The starting design is an 89-residue minibinder that lays two helices against the DNA-binding protein HU from Alphaproteobacteria. All structures here are models, and every effect on binding is predicted from them rather than measured.

Target sequence: MNNSDLAETIGGTADLSKADARKIVDAIFNAIADAAASGEEISLNGFGKFKVKDSPEREGRNPATGEAMTIKASKKLTFTPAKAIKDKLNG

Starting design: SFKRYLRELKEIHVQDFRALREMKREAGAGDPEFRRLRRSQLYFVRAFIERMKQAAEELEDEEAKEDLREFVEELEELRREARRELRIQ

Predicted complex (target, then binder):
Amino acid sequence: MNNSDLAETIGGTADLSKADARKIVDAIFNAIADAAASGEEISLNGFGKFKVKDSPEREGRNPATGEAMTIKASKKLTFTPAKAIKDKLNG
Amino acid sequence: SFKRYLRELKEIHVQDFRALREMKREAGAGDPEFRRLRRSQLYFVRAFIERMKQAAEELEDEEAKEDLREFVEELEELRREARRELRIQ
């Protein structure tokens, strides 16, 4: 399922055109992306929480050459499902 | 209907606001974890409101546009109330 499929599904049940439904879908996911890019936690009751995990820059060593190398800092977006979702998964 | 979808979406936000209000009641307004979580919530709700405002200007369906604007105003009111609670000692 992609964004287009989701917009079609919502448009059908909400009596919206696919185009208008897509604008709503995009607005929701872009709001999540904006908050995540700022490092903020996103909580969606009944669904789960999105969190940003920081992996700081660190020093390592190339195992093939023995040369020092810098491992770049990075950010990852993680998701923890709500209990209701976990219960659905485990029946 | 679109109005029903908006009501359900608003309820998600309402429940998140209520959960932190309960945390404030139990831990106190000055509790660092409460304050951190409320700031994150307010940031997300602000971003959400801004994206929904932009979407409202782009919608073709006039009734849907009006419904979305009303939804945004309701969220703005919830956000304002929660922001005032954060400023109270």
């Amino acid at each position: 399922m992609n964004n287009s499929d989701l917009a079609e599904t919502i448009g059908g049940t909400a009596d919206l055109s696919k185009a208008d439904a897509r604008k709503i879908v995009d607005a929701i996911f872009n709001a999540i992306a904006d908050a995540a890019a700022s490092g903020e936690e996103i909580s969606l009751n009944g669904f789960g929480k999105f969190k940003v995990k920081d992996s700081p820059e660190r020093e390592g060593r190339n195992p093939a050459t023995g040369e020092a190398m810098t491992i770049k800092a990075s950010k990852k977006l993680t998701f923890t499902p709500a209990k209701a979702i976990k219960d659905k998964l485990n029946g | 209907s679109f109005k029903r979808y908006l009501r359900e979406l608003k309820e998600i936000h309402v429940q998140d606001f209520r959960a932190l209000r309960e945390m404030k009641r139990e831990a106190g307004a000055g509790d660092p974890e409460f304050r951190r979580l409320r700031r994150s919530q307010l940031y997300f709700v602000r971003a959400f409101i801004e994206r929904m405002k932009q979407a409202a200007e782009e919608l073709e369906d006039e009734e849907a546009k009006e419904d979305l604007r009303e939804f945004v105003e309701e969220l703005e009111e919830l956000r304002r109330e929660a922001r005032r609670e954060l400023r109270i000692q």

The binder's first helix runs from target Thr13 and Ala14 to target Leu44 and Asn45. Its second helix covers a nonpolar patch around target Ile28 and Ala31 and reaches the acidic Glu40 and Glu41. The loop that follows lies beside target Asp20 and Lys23.

## Variant 1: Q15G

Binder Gln15, in the first helix, rests against target Asn45. Once Q15G is adopted, the binder is predicted to bind more tightly. Gly15 only grazes Asn45, but binder Asp16 now reaches that residue and hydrogen-bonds to target Ser43. Removing the side chain may let its neighbour settle in. Q15G is carried forward.

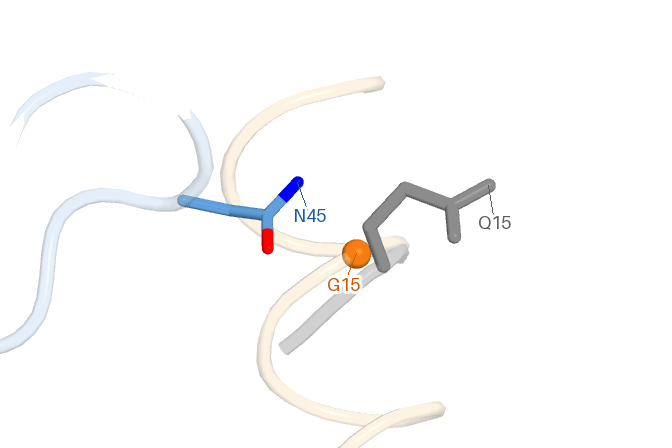
Q15G beside target Asn45, with the old side chain gray, the new residue orange and the target blue. In every panel, a dashed line is a polar contact in that particular model; only those that persist from model to model count as bonds in the text.

## Variant 2: F48Y

Binder Phe48, in the second helix, touches target Ile28 and Ala31. Were the binder to take on F48Y, the expected result would be weaker binding. Tyr48 keeps only Ala31, and binder Asp16 loses target Ser43. The added hydroxyl probably suits this nonpolar patch poorly, and Phe48 stays.

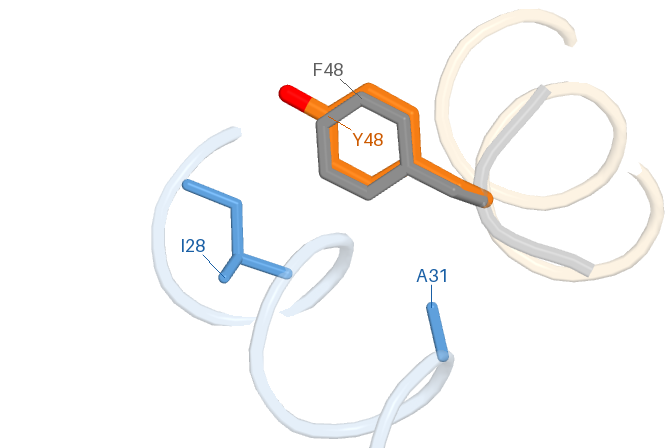
F48Y with target Ile28 and Ala31.

## Variant 3: R36P

Binder Arg36, in the second helix, forms a salt bridge with target Glu41. Computed for R36P: essentially unaltered binding. Pro36 has no lasting target contact, but binder Arg39 pairs with target Glu40, which may compensate. The replacement is not kept.

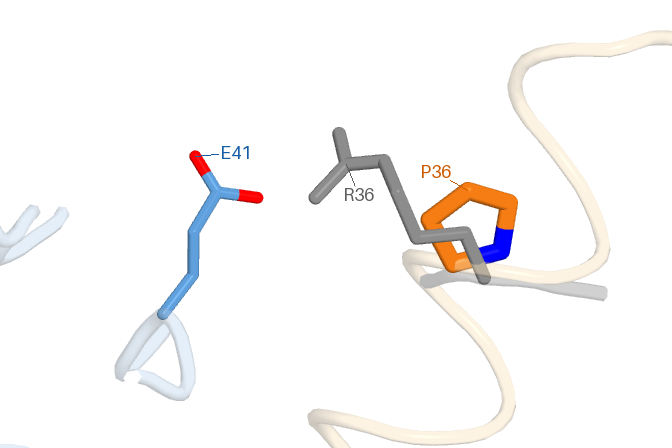
R36P with target Glu41.

## Variant 4: E60A

Binder Glu60, in the loop, hydrogen-bonds through its backbone to target Asp20, leaving their negative charges close together. The modelled grip of the E60A variant neither tightens nor loosens appreciably. Ala60 keeps the backbone bond and removes the like charge, so the repulsion seems to cost little. Glu60 stays.

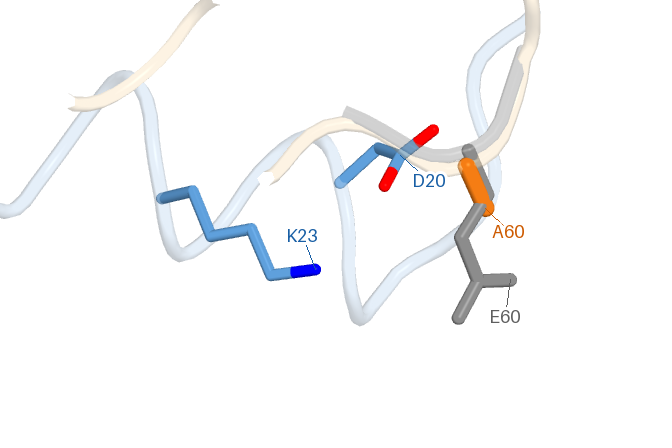
E60A with target Asp20 and Lys23.

## Variant 5: D16E

Binder Asp16, in the first helix, lies along target Ser43, Leu44 and Asn45, hydrogen-bonding to Ser43 and the Asn45 backbone. With D16E in place, the binder is predicted to bind more tightly. Glu16 keeps those bonds and leaves Leu44. Its extra length may allow better geometry, though the contacts alone do not explain the gain. D16E joins Q15G in the best design so far.

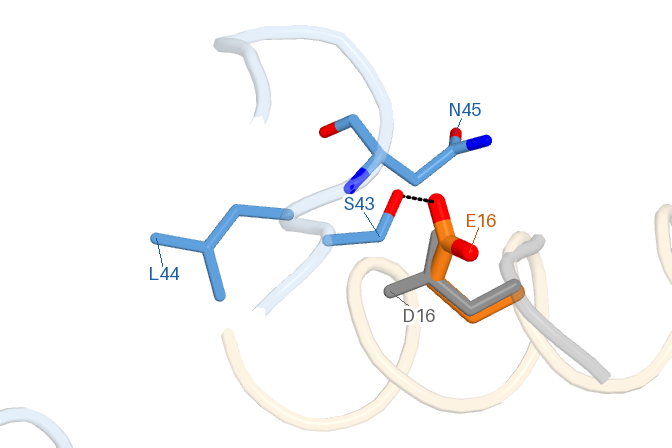
D16E with target Ser43, Leu44 and Asn45.

## Variant 6: Y43K

Binder Tyr43, in the second helix, touches target Ala35, Ser38 and Glu40 and hydrogen-bonds to Ser38. Were the binder to take on Y43K, predicted binding would hardly change. Lys43 gives up Ala35 and Ser38 for a salt bridge with Glu40, apparently an even trade. Tyr43 is retained.

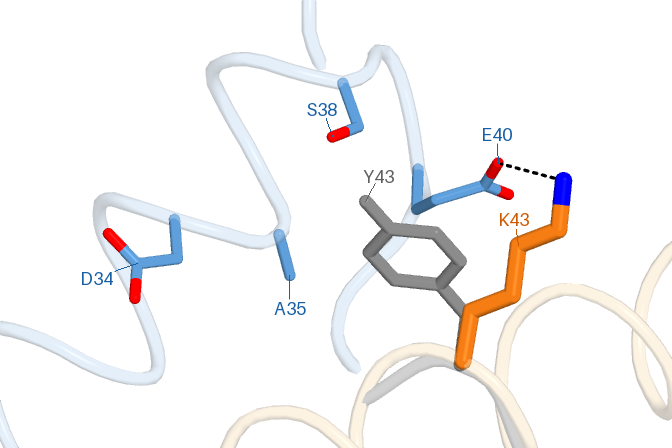
Y43K with target Asp34, Ala35, Ser38 and Glu40.

## Variant 7: F44T

Binder Phe44, in the second helix, nestles among target Ala31, Ile32, Ala35, Ile42 and Leu44. Computed for F44T: about the same binding. Thr44 touches only Ile42, but binder Ala47 and Phe48 gain target Ala31 and Ile32, respectively. These neighbours may make up for the missing ring. Phe44 stays.

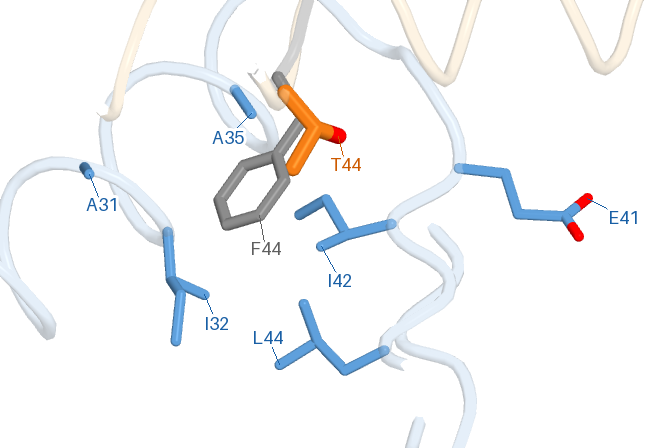
F44T with target Ala31, Ile32, Ala35, Glu41, Ile42 and Leu44.

## Variant 8: L59Y

Binder Leu59, in the loop, lies against target Asp20, Lys23 and Ile24. The predicted grip of the L59Y variant loosens. Tyr59 keeps these partners and adds a hydrogen bond to the Asp20 backbone, yet binder Phe2 loses target Ile24. The larger ring may disturb the fit there, and the replacement is dropped.

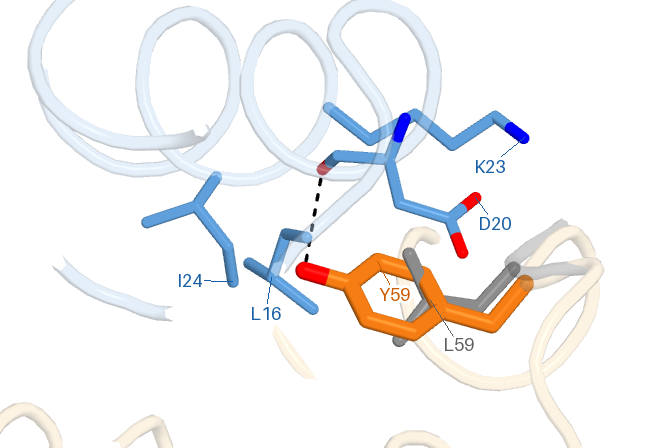
L59Y with target Leu16, Asp20, Lys23 and Ile24.

## Variant 9: Y5F

In the best design so far, Tyr5 of the first helix touches target Ile10 and Ala14. Once Y5F is adopted, the binder is expected to bind more tightly. Phe5 keeps both partners and also reaches target Ile24. Without its hydroxyl, the ring likely sits more comfortably among these nonpolar side chains. Y5F is carried forward.

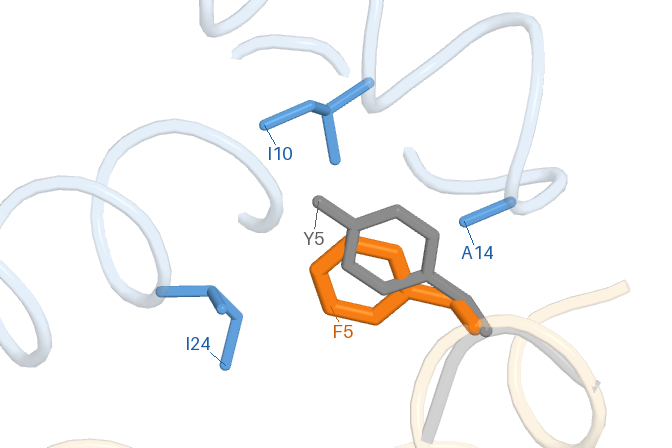
Y5F with target Ile10, Ala14 and Ile24.

## Variant 10: L59I

Binder Leu59 now touches target Asp20 and Lys23. Were the binder to take on L59I, the computed result would be little change in binding. Ile59 keeps both and adds target Ile24. An aliphatic side chain of the same size appears to fit equally well. Leu59 remains.

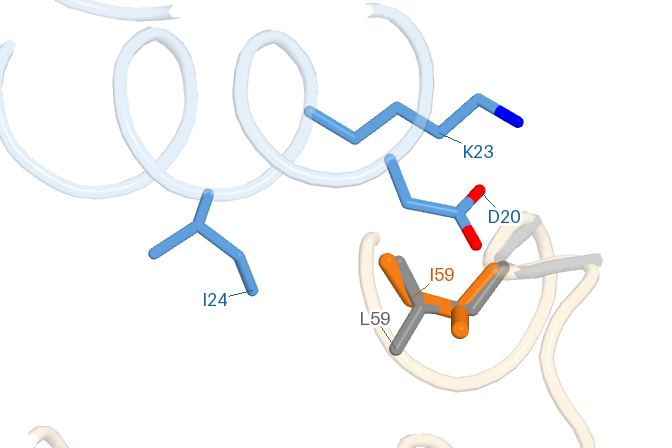
L59I with target Asp20, Lys23 and Ile24.

## Variant 11: F44S

Binder Phe44 still fills the hollow lined by target Ala31, Ile32, Ala35, Ile42 and Leu44. Computed for F44S: far weaker binding. Ser44 exchanges all of these for a hydrogen bond to the backbone of target Glu41, while binder Leu9 and Phe48 lose target Ile28. Serine lacks threonine's methyl group, and this time no neighbours take over Ala31 and Ile32, which may explain the difference. Phe44 is kept.

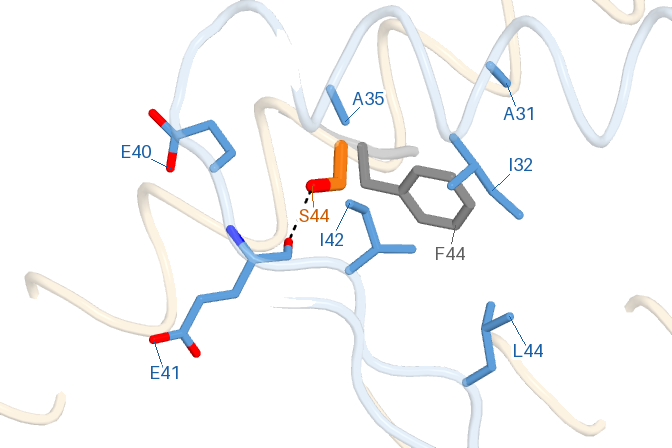
F44S with target Ala31, Ile32, Ala35, Glu40, Glu41, Ile42 and Leu44.

## Variant 12: E58A

Binder Glu58 ends the second helix, touching target Lys23 and hydrogen-bonding to it through its own backbone. The modelled grip of the E58A variant is about unchanged. Ala58 preserves both interactions, suggesting that the acidic group adds little. The replacement is not kept.

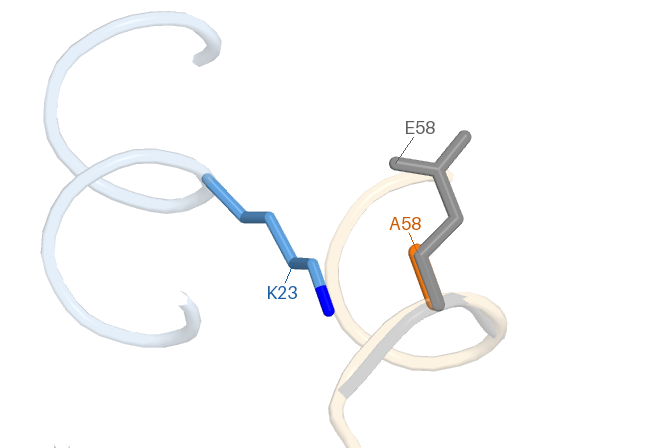
E58A with target Lys23.

## Variant 13: E58D

This replacement shortens binder Glu58, beside target Lys23, while keeping its charge. With E58D in place, the binder is predicted to bind much as before. Asp58 meets Lys23 in the same way, consistent with an interaction that relies mainly on the binder's backbone. Glu58 stays.

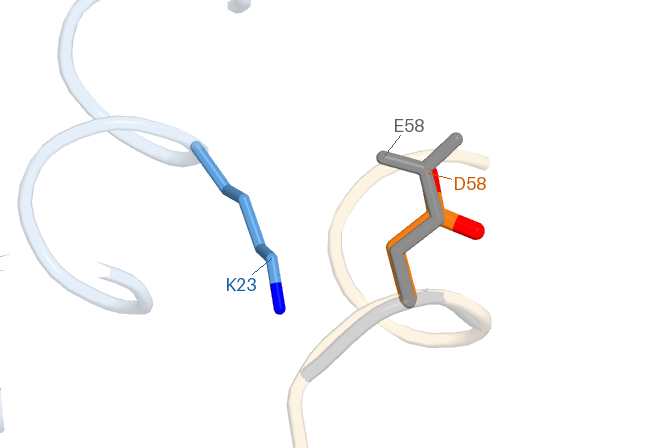
E58D with target Lys23.

## Variant 14: S40T

Binder Ser40, in the second helix, hydrogen-bonds to target Glu40. Were the binder to take on S40T, the predicted result would be weaker binding. Thr40 keeps the bond and presses against target Glu40 and Glu41. Elsewhere, binder Glu16 loses its bond to the target Asn45 backbone, and binder Phe44 and Phe48 lose target Ala35 and Ile28, respectively. The extra methyl may nudge the binder out of position. Ser40 remains.

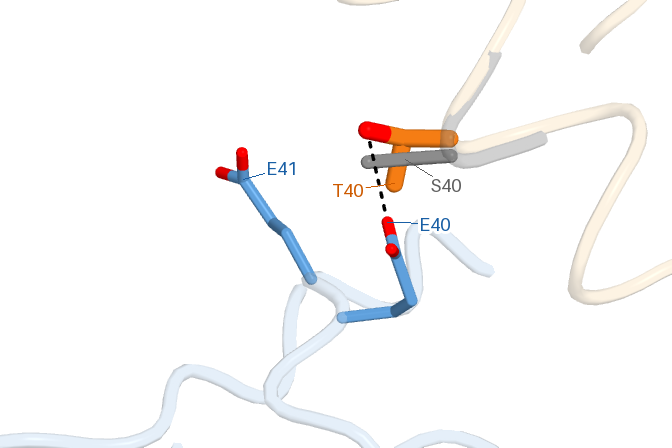
S40T with target Glu40 and Glu41.

## Variant 15: E16F

Binder Glu16 hydrogen-bonds to target Ser43 and the Asn45 backbone. Computed for E16F: much weaker binding. Phe16 merely leans on Ser43. Unlike aspartate or glutamate, its ring cannot make those hydrogen bonds, which probably accounts for the loss. Glu16 is retained.

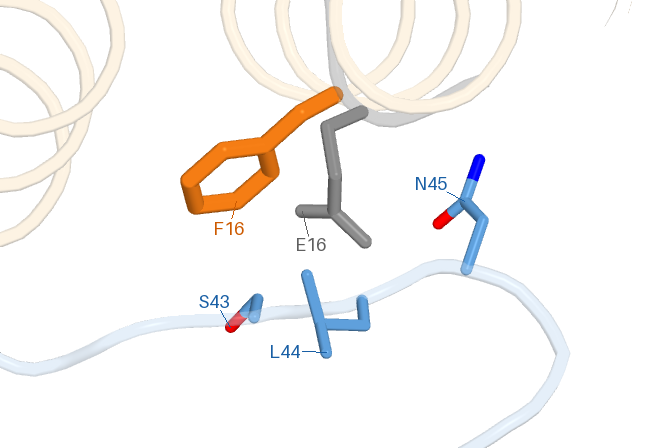
E16F with target Ser43, Leu44 and Asn45.

## Variant 16: R21E

Binder Arg21, in the first helix, has no persistent contact with the target. The computed grip of the R21E variant stays about the same. Glu21 also finds no partner, so the charge reversal is probably too distant to matter. Arg21 stays.

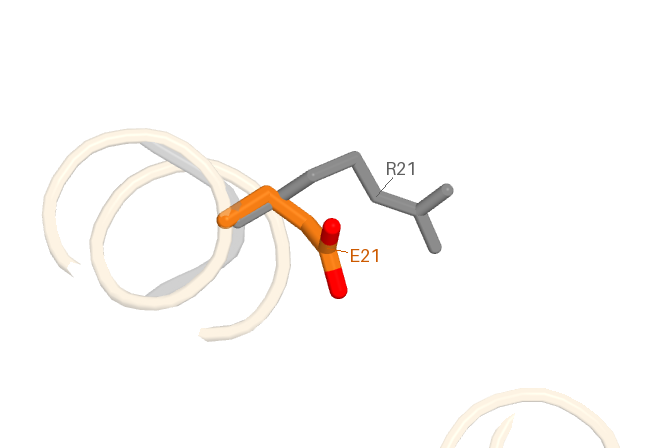
R21E, with no target residue near enough to be drawn.

## Variant 17: S40G

This replacement removes the side chain of binder Ser40, the hydrogen-bond partner of target Glu40. Once S40G is made, the binder is predicted to bind more loosely. Gly40 only brushes target Glu40 and Glu41, and binder Tyr43 loses its bond to target Ser38. New contacts from binder Arg39 and Gln41 apparently do not compensate. Together with S40T, this suggests the site prefers a hydroxyl without extra bulk. Ser40 is kept.

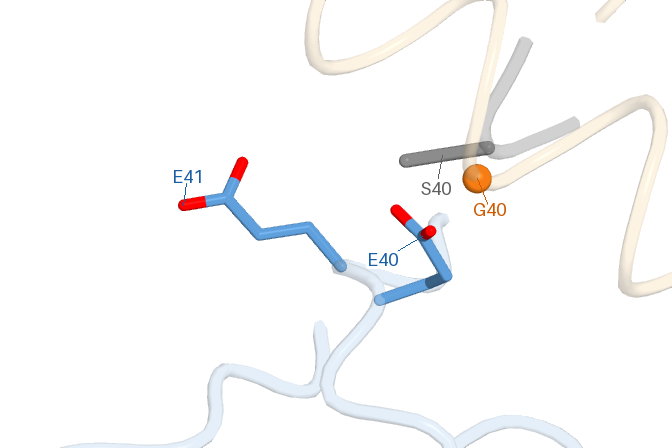
S40G with target Glu40 and Glu41.

## The final design

The best design overall carries Y5F, Q15G and D16E, and its predicted binding is far better than that of the starting design.

Final sequence: SFKRFLRELKEIHVGEFRALREMKREAGAGDPEFRRLRRSQLYFVRAFIERMKQAAEELEDEEAKEDLREFVEELEELRREARRELRIQ

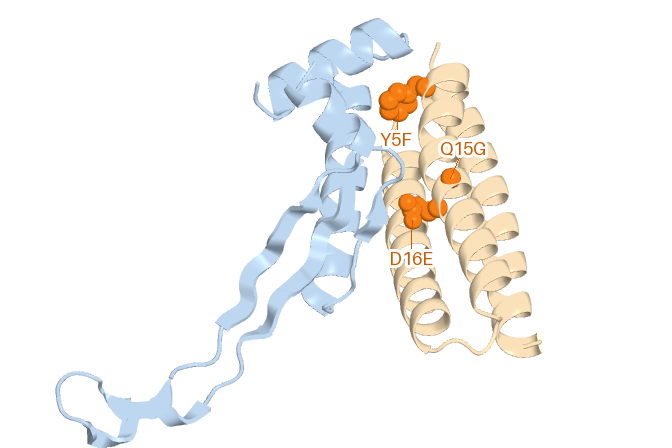
The whole final complex, with the target pale blue, the binder pale orange and the replacements Y5F, Q15G and D16E as orange spheres.

## What this target wants

Against the target's nonpolar surface, the predictions favor phenylalanine over tyrosine at binder positions 5 and 48. Binder Phe44 fills the hollow beside target Ile42 and Leu44. Threonine is tolerated there, perhaps because neighbours compensate, but serine is very costly.

At the polar edge, the predictions favor an acidic side chain at binder position 16, preferably glutamate, to hydrogen-bond with target Ser43 and the Asn45 backbone. They also prefer glycine to glutamine at position 15, and serine to threonine or glycine at position 40.

Leucine and isoleucine serve equally at binder position 59, while positions 58 and 60 appear to act mainly through their backbones. Positions 21, 36 and 43 each tolerate the one replacement tried. Binder Phe2, Arg51 and Met52 also line the interface but remain untested. The choices to avoid for predicted binding are tyrosine at 48 or 59, threonine or glycine at 40 and, above all, phenylalanine at 16 or serine at 44.